Swapping side chains on a minibinder for UPF0297 protein HMPREF9372_0367

The target, UPF0297 protein HMPREF9372_0367: MESESGVSSMNSSDETMKFNFPEESMEEEVKAVMLHVYKALEEKGYNPINQIVGYLLSGDPAYIPRHEDARSLIRKLERDEILEELVKFYIRENRGKAE

The starting minibinder, 80 residues long: SKRALLDILEEALEAFKEFKRRMGGIPDKVREAFTQGAFGAIAVVTAISGGAPPDPEIVEEILRSLRDLISYMRREIANQ

Backbone model:
């Protein structure tokens, strides 16, 4: 069941008019930032999960290094937005599948 | 049960989003409670899916904490 191929059907709504409904754009932004931050943490020799969890719980940006602008990028997102998107993703992936 | 946990997790997420929208932000205590409750539920769903369900008392505690948080958030919205 590897039917993940349909994601390229998003077309012009973000290019011509975003509808002022930023949810899909927020999900993609959170995903991109978190993957970048994860990689930057690995490159600096940290355990990325430990540092990301520490940041989410404390709000202390020192958990995230300045390497590759990771600290600046993650700070552009509210921690609450990150939490919302992570929880939303987990529910979506773990709700009963059609088969 | 796994379904009950996912259902209340989704309800808590929706209440959290509405709280942020209506109240203009999330107080630290609400963020902490949501983080602990939501990731606790995720941990239990993950354990159930892996064939190692935790003690029912742990599951009930997580359900209760999320219900209490949802009720709190909804009361605060209604009282603004």
């Amino acid at each position: 069941m590897e039917s993940e191929s349909g994601v390229s059907s998003m077309n012009s709504s973000d290019e011509t008019m975003k509808f002022n409904f930023p949810e899909e754009s927020m999900e993609e932004e959170v995903k991109a930032v978190m993957l970048h931050v994860y990689k930057a943490l690995e490159e600096k020799g940290y355990n990325p999960i430990n540092q990301i969890v520490g940041y989410l719980l404390s709000g202390d940006p020192a958990y995230i290094p300045r390497h590759e602008d990771a600290r600046s990028l993650i700070r552009k997102l509210e921690r609450d937005e990150i939490l919302e998107e992570l929880v939303k993703f987990y529910i979506r992936e773990n709700r009963g599948k059609a088969e | 049960s796994k379904r009950a946990l996912l259902d209340i997790l989704e309800e808590a997420l929706e209440a959290f989003k509405e709280f942020k929208r209506r109240m203009g932000g999330i107080p630290d205590k609400v963020r902490e409670a949501f983080t602990q409750g939501a990731f606790g539920a995720i941990a239990v769903v993950t354990a159930i899916s892996g064939g190692a369900p935790p003690d029912p008392e742990i599951v009930e505690e997580i359900l209760r904490s999320l219900r209490d948080l949802i009720s709190y958030m909804r009361r605060e919205i209604a009282n603004q």

The site lay mainly along the target's helical stretch from Arg79 to Arg95, with acidic Asp80 and Glu84 near one end and Leu83, Leu86, Val87, Tyr90 and Ile91 forming a largely hydrophobic middle. The target's Val53, Leu56 and Leu57 sat alongside. The binder faced this surface with its first two helices. All structures and binding changes described here were computed, and none was observed in an experiment.

1. The first variant swapped binder glycine 37 to phenylalanine and threonine 46 to serine, both in helix 2. The pair was predicted to be very helpful. Ser46 kept threonine's hydrogen bonding to target Tyr90, and position 37 had no steady target contact before or after. Binder Phe39 gained packing against target Leu56. Replacing a flexible glycine may have steadied the helix, but neither swap was tested alone. Both entered the working design.

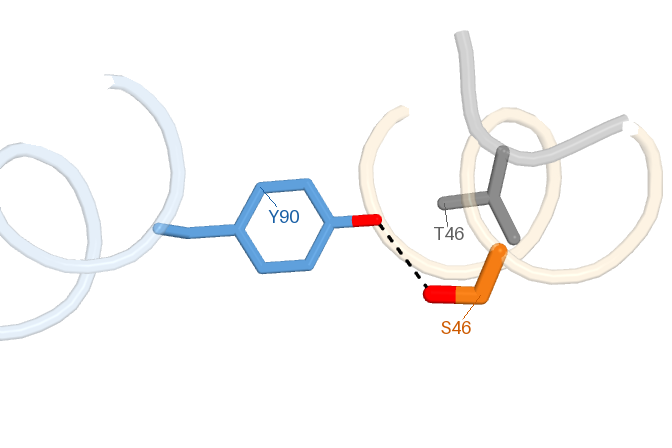
Threonine 46 to serine beside target Tyr90, with the old side chain gray, the new one orange and the target blue. These views use one predicted model apiece and draw its polar contacts as dashes; the text follows the consensus of the predictions, so the two can differ.

2. Swapping phenylalanine 39 to glutamate in helix 2 and isoleucine 58 to glutamate in helix 3 was predicted to be harmful. In the working design, Phe39 rested on target Val53, Leu56 and Leu86, whereas Glu39 only grazed Val53 and Leu57. Position 58 stayed off the interface. A charge probably suited this oily patch poorly, and the variant was dropped.

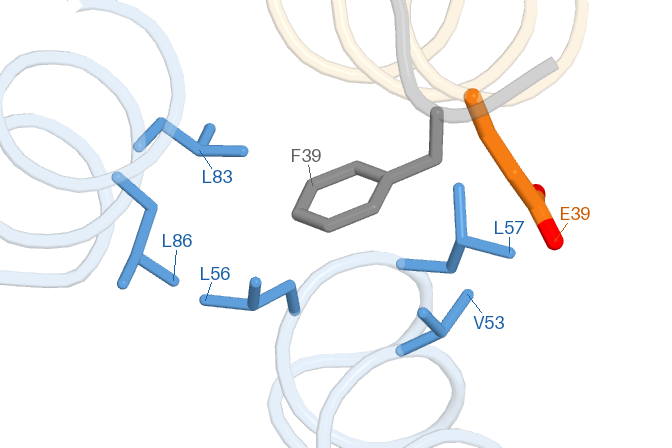
Phenylalanine 39 to glutamate, with target Val53, Leu56, Leu57 and Leu86.

3. Phenylalanine 16 to tyrosine, in helix 1, came with phenylalanine 39 to lysine. The combination was predicted to be very harmful. Tyr16 hydrogen-bonded to target Asp80, where phenylalanine had simply packed, but Lys39 merely brushed target Val53. Binder Arg31 and Thr35 also lost their packing on target Leu83. The new hydrogen bond apparently could not offset the lost hydrophobic contact.

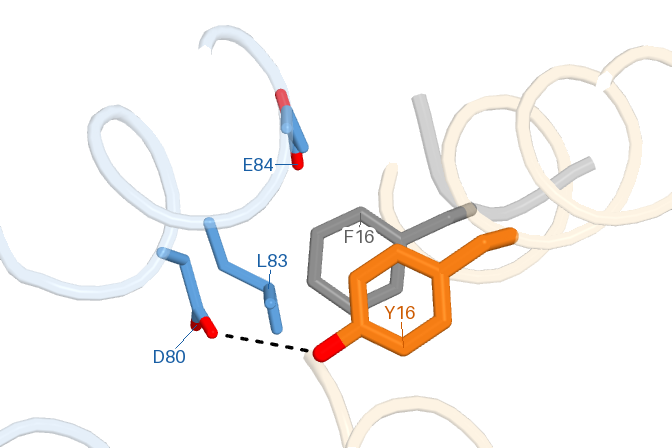
Phenylalanine 16 to tyrosine, near target Asp80, Leu83 and Glu84.

4. Arginine 31 to glutamate and phenylalanine 39 to proline, both in helix 2, were together predicted to be very harmful. Arg31 had formed a salt bridge with target Asp80. The variant could not be placed reliably on the target, so its contacts were unknown. Reversing that charge and putting proline inside a helix were both plausible causes.

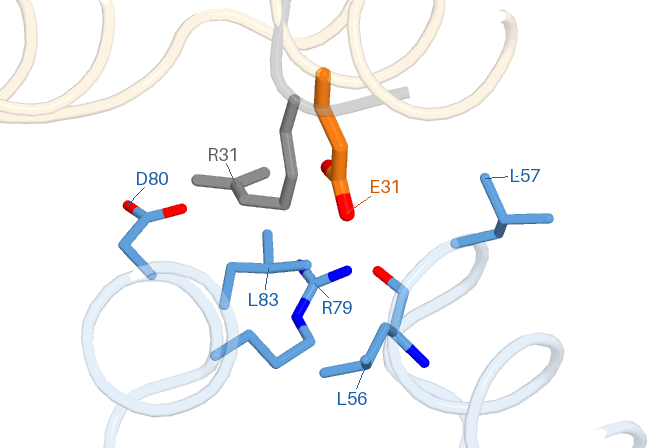
Arginine 31 to glutamate, laid onto the earlier design's pose near target Arg79, Asp80 and Leu83.

5. Glutamate 32 to lysine, in helix 2, came with proline 54 to glycine, in a loop. This pair was predicted to be helpful. Lys32 packed against target Leu57, which glutamate had hardly reached, while position 54 made no lasting target contact in either form. Lysine's longer hydrocarbon stem may have covered the leucine better, though the loop could also have contributed. The working design took both swaps.

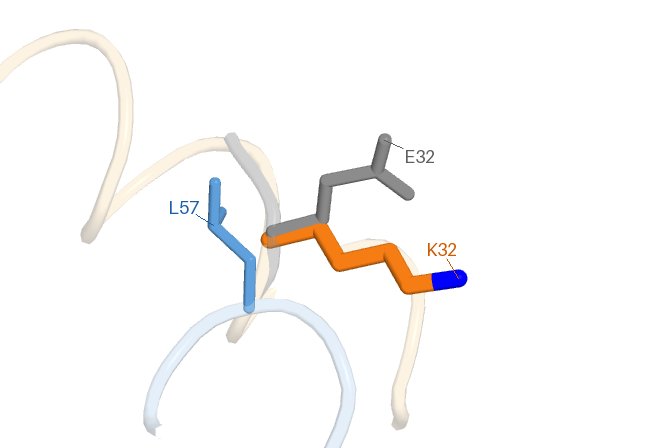
Glutamate 32 to lysine, next to target Leu57.

6. A variant with glutamine 36 to tyrosine and phenylalanine 39 to valine, both in helix 2, was predicted to be very harmful. Tyr36 skimmed target Leu57 just as glutamine had. Val39 lost the ring's hold on target Val53, Leu56 and Leu86, suggesting that the position needed reach as well as hydrophobicity.

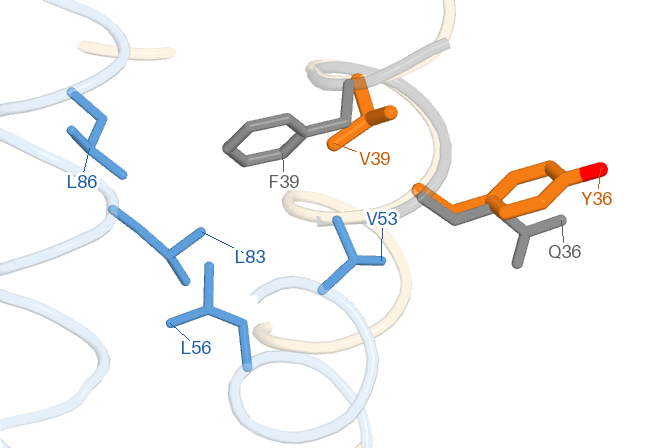
Phenylalanine 39 to valine and glutamine 36 to tyrosine, with target Val53, Leu56 and Leu86.

7. Changing glutamate 10 to lysine in helix 1 and isoleucine 42 to proline in helix 2 was predicted to be very harmful. Glu10 had paired with target Arg95, and Ile42 had met target Tyr90 through packing and a backbone hydrogen bond. No trustworthy complex emerged. Lysine may have repelled the arginine, and proline may have distorted the helix.

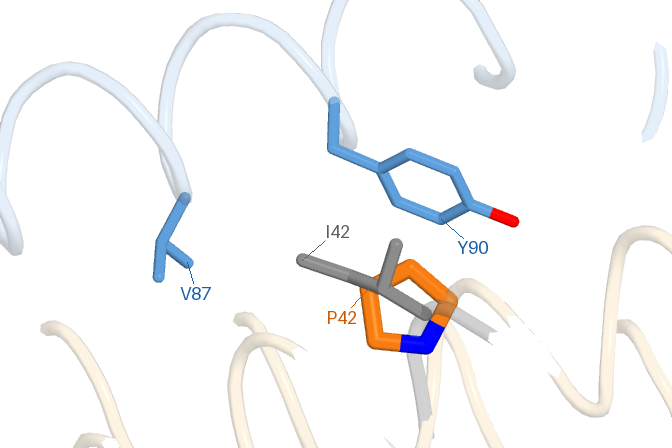
Isoleucine 42 to proline, beside target Val87 and Tyr90.

8. Next came lysine 2 to leucine in helix 1 and phenylalanine 34 to isoleucine in helix 2, a pair predicted to be very harmful. Lys2 had hydrogen-bonded to the backbone of target Lys97, and Phe34 had covered target Leu83 and Val87. The variant's placement was uncertain. Leucine's side chain cannot make that bond, and isoleucine may have filled the ring's space poorly.

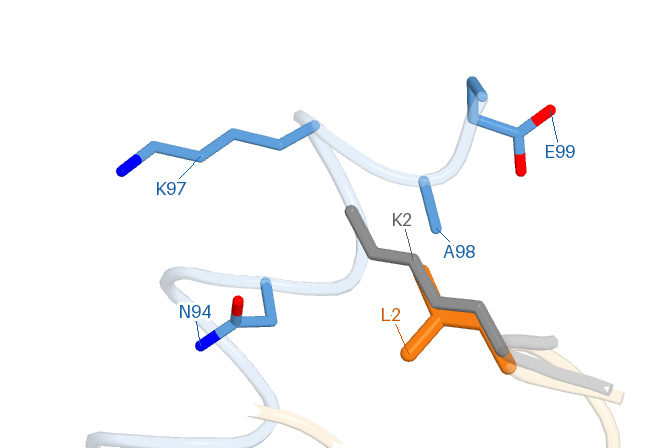
Lysine 2 to leucine, near target Asn94, Lys97 and Ala98.

9. Threonine 35 to serine and phenylalanine 39 to tyrosine, a turn apart on helix 2, were predicted to be very harmful together. Thr35 had packed against target Leu57 and Leu83, and the variant had no dependable docked arrangement. Losing threonine's methyl group or bringing tyrosine's hydroxyl into the hydrophobic patch could each have mattered.

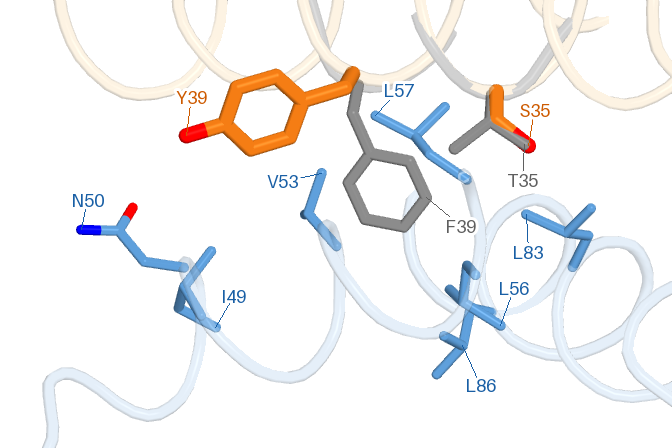
Phenylalanine 39 to tyrosine and threonine 35 to serine, with target Val53, Leu56, Leu57, Leu83 and Leu86.

10. Swapping phenylalanine 34 to aspartate and isoleucine 42 to arginine was predicted to be very harmful. The old side chains had lain against target Leu83, Val87 and Tyr90, and the new ones could not be located with confidence. The likely problem was the cost of burying charges against a mostly nonpolar surface.

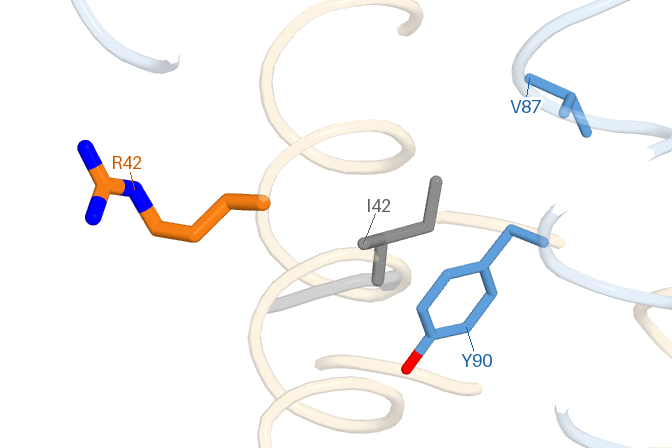
Isoleucine 42 to arginine, laid onto the earlier design's pose beside target Val87 and Tyr90.

11. Arginine 31 to phenylalanine came with serine 49 to asparagine, farther along helix 2. The result was predicted to be harmful. Phe31 packed against target Leu56, Arg79, Asp80 and Leu83, and Asn49 hydrogen-bonded to target Asn94, which serine had scarcely touched. However, target Asp80 lost its salt bridge to binder Arg31 and its contact with binder Ile26. Those losses may have outweighed the gains, even though binder Lys20 now paired with Asp80.

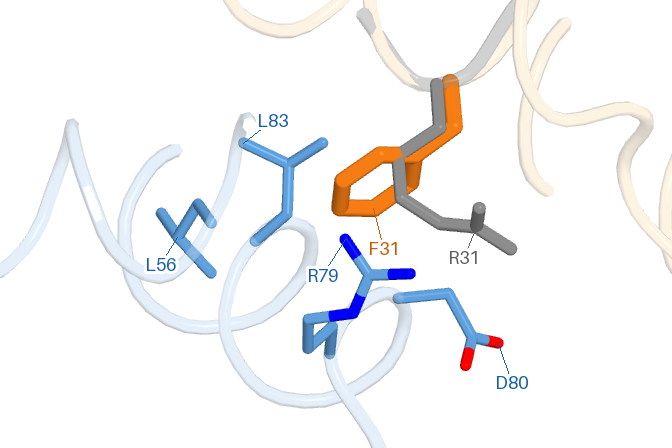
Arginine 31 to phenylalanine, among target Leu56, Arg79, Asp80 and Leu83.

12. Lysine 20 to arginine in helix 1, combined with arginine 31 to glutamate, was predicted to be very harmful. Position 20 moved its salt bridge from target Glu84 to Asp80, and position 31 moved its own from target Asp80 to Arg79. Binder Phe16 also lost its packing on Glu84. The original pairings seemed to fit better, despite placing binder Arg31 near the target's positive Arg79.

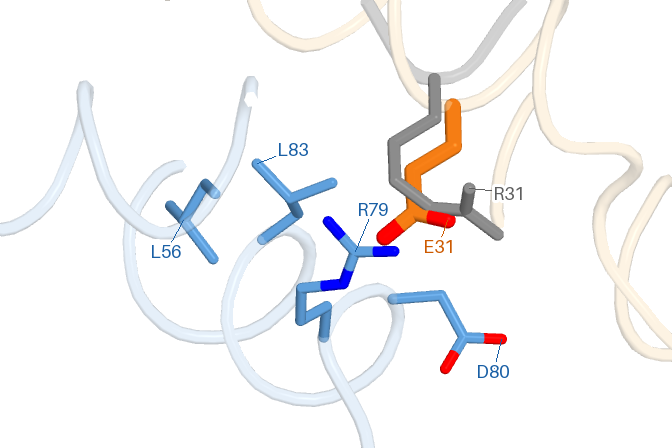
Arginine 31 to glutamate, with target Leu56, Arg79, Asp80 and Leu83.

13. This variant carried leucine 6 to lysine in helix 1 and isoleucine 42 to methionine, and was predicted to be very harmful. Leu6 had nestled against target Tyr90, Asn94 and Arg95, but Lys6 only brushed Asn94 and Glu99. Met42 still packed on target Tyr90, without the backbone hydrogen bond. Binder Asp7 lost its salt bridge to target Arg95, and binder Leu9 left target Ile91, suggesting that this end of helix 1 had loosened.

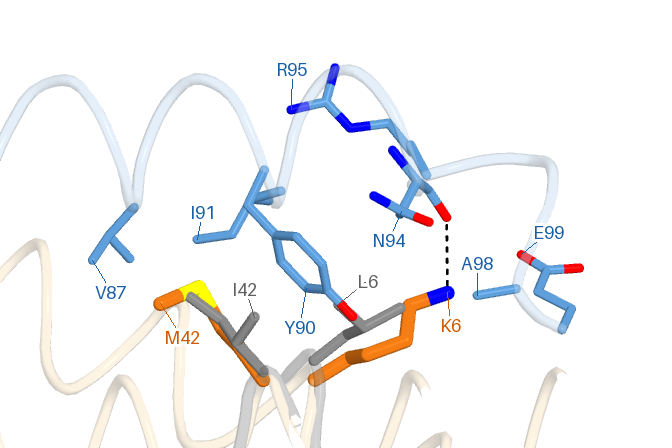
Leucine 6 to lysine and isoleucine 42 to methionine, near target Tyr90, Asn94 and Arg95.

14. Together, aspartate 7 to arginine in helix 1 and isoleucine 42 to tryptophan were predicted to be very harmful. Arg7 gave up the salt bridge to target Arg95, which also lost contact with binder Leu6. Trp42 reached target Ile49 and Leu86 as well as Tyr90, but lost the backbone hydrogen bond. Broader packing apparently did not repay the missing polar contacts.

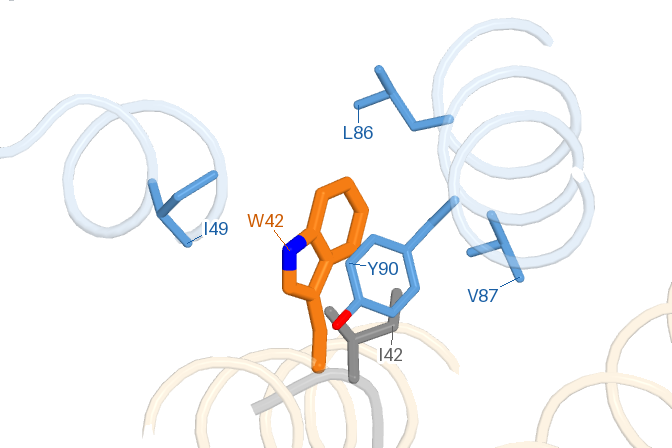
Isoleucine 42 to tryptophan, with target Ile49, Leu86, Val87 and Tyr90.

15. Leucine 6 to asparagine with threonine 35 to tyrosine was predicted to be very harmful. Leu6 had packed around target Tyr90 and Arg95, and Thr35 against target Leu57 and Leu83. The variant gave no reliable complex to compare. Asparagine may have been too polar for the first spot, or tyrosine too bulky for the second.

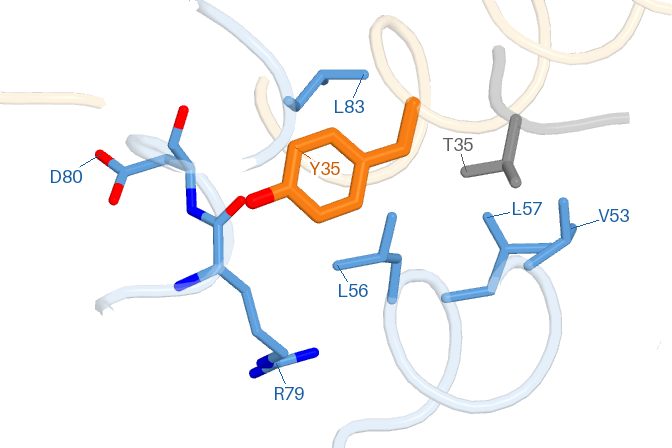
Threonine 35 to tyrosine, near target Leu56, Leu57 and Leu83.

16. Two helix 2 swaps, lysine 32 to phenylalanine and phenylalanine 39 to lysine, were jointly predicted to be very harmful. Phe32 preserved the packing on target Leu57, but Lys39 made no steady target contact, and binder Phe34 came away from target Leu83. A ring at position 32 seemed no substitute for one at 39.

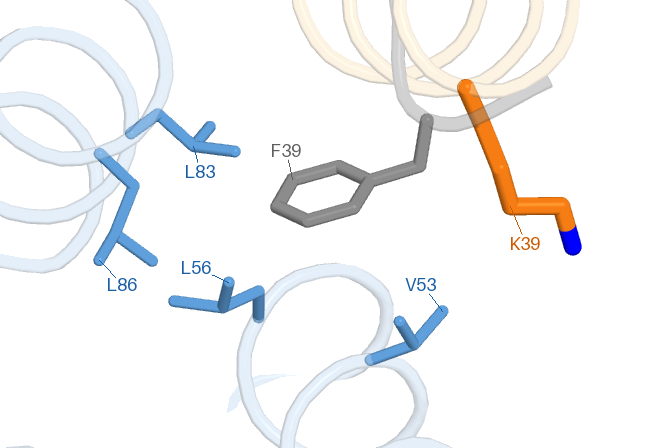
Phenylalanine 39 to lysine, with target Val53, Leu56, Leu83 and Leu86.

17. In helix 1, changing lysine 2 to tyrosine and aspartate 7 to glycine was predicted to be very harmful. Tyr2 packed on target Lys97 and Ala98 in place of the hydrogen bond to Lys97. Target Arg95 lost its salt bridge with position 7 and its packing with binder Leu6. These losses probably mattered, and glycine may also have weakened the helix.

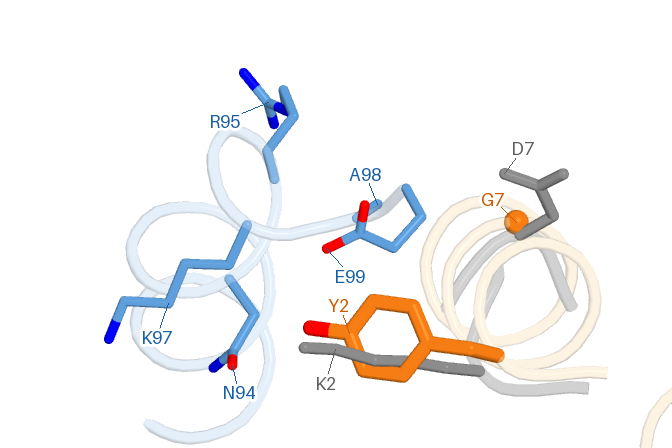
Lysine 2 to tyrosine and aspartate 7 to glycine, near target Arg95, Lys97 and Ala98.

18. Phenylalanine 16 to tyrosine and phenylalanine 39 to tyrosine made a variant predicted to be very harmful. Tyr16 hydrogen-bonded to target Asp80 and stayed against Glu84, while Tyr39 lost steady contact with target Val53, Leu56 and Leu86. That patch probably offered the added hydroxyl no partner.

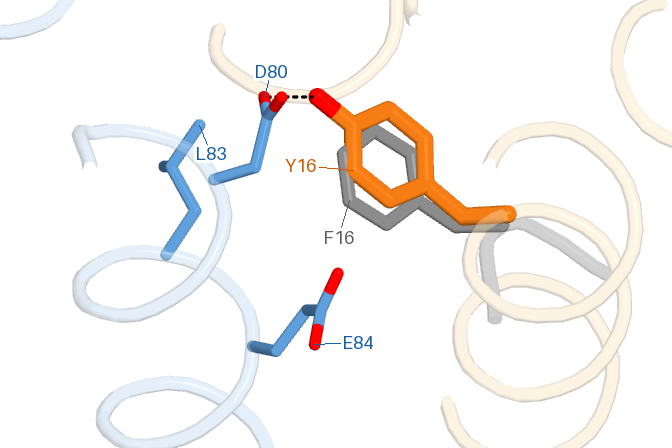
Phenylalanine 16 to tyrosine, beside target Asp80, Leu83 and Glu84.

19. Swapping threonine 35 to leucine and isoleucine 42 to methionine was predicted to be harmful. Leu35 kept target Leu57 and Leu83 and added Leu56, while Met42 retained the packing and backbone hydrogen bond with target Tyr90. The contacts did not explain the result, and the working design stayed unchanged.

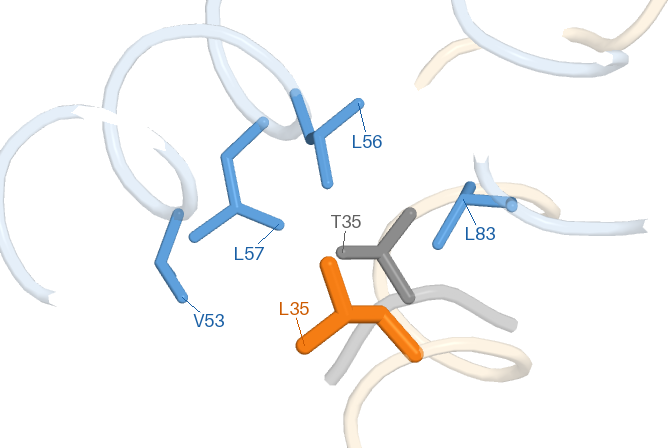
Threonine 35 to leucine, among target Val53, Leu56, Leu57 and Leu83.

The best design was variant 5, which carried glycine 37 to phenylalanine, threonine 46 to serine, glutamate 32 to lysine and proline 54 to glycine. Together these were predicted to be very helpful relative to the start, and the interface was modelled with confidence.

Its sequence: SKRALLDILEEALEAFKEFKRRMGGIPDKVRKAFTQFAFGAIAVVSAISGGAPGDPEIVEEILRSLRDLISYMRREIANQ

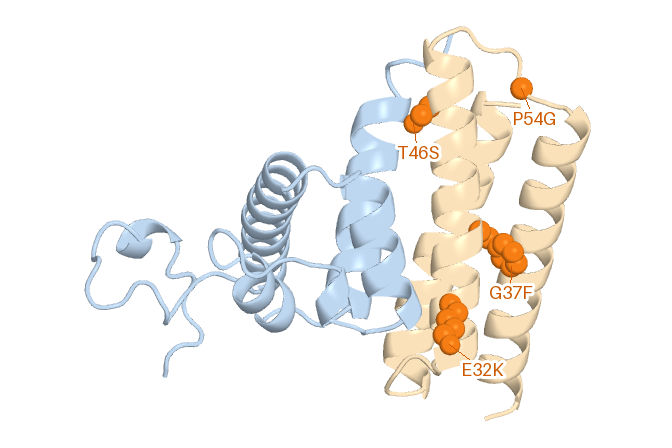
The whole final complex, with the target pale blue, the binder pale orange and the side chains that differ from the start as orange spheres.

For this target, the predictions favored a closely fitted hydrophobic center. Binder Phe39 sat on target Val53, Leu56 and Leu86, and every variant that replaced it fared worse, even with tyrosine. Beside it, the favored side chains were an aromatic Phe34 on target Leu83 and Val87, a compact Thr35 and a long Lys32 on target Leu57, and a branched Ile42 and hydrogen-bonding Ser46 at target Tyr90. Binder Leu6 extended the packing toward target Arg95.

At the edges, the predictions favored complementary charges: acidic binder Asp7 and Glu10 facing target Arg95, and basic binder Lys20 and Arg31 facing target Glu84 and Asp80, with binder Lys2 reaching the backbone of target Lys97. They disfavored charges or prolines in the hydrophobic center, reversed charges at the edges, and trading established polar contacts for extra packing. Because the swaps always came in pairs, each preference for a single position remains an inference.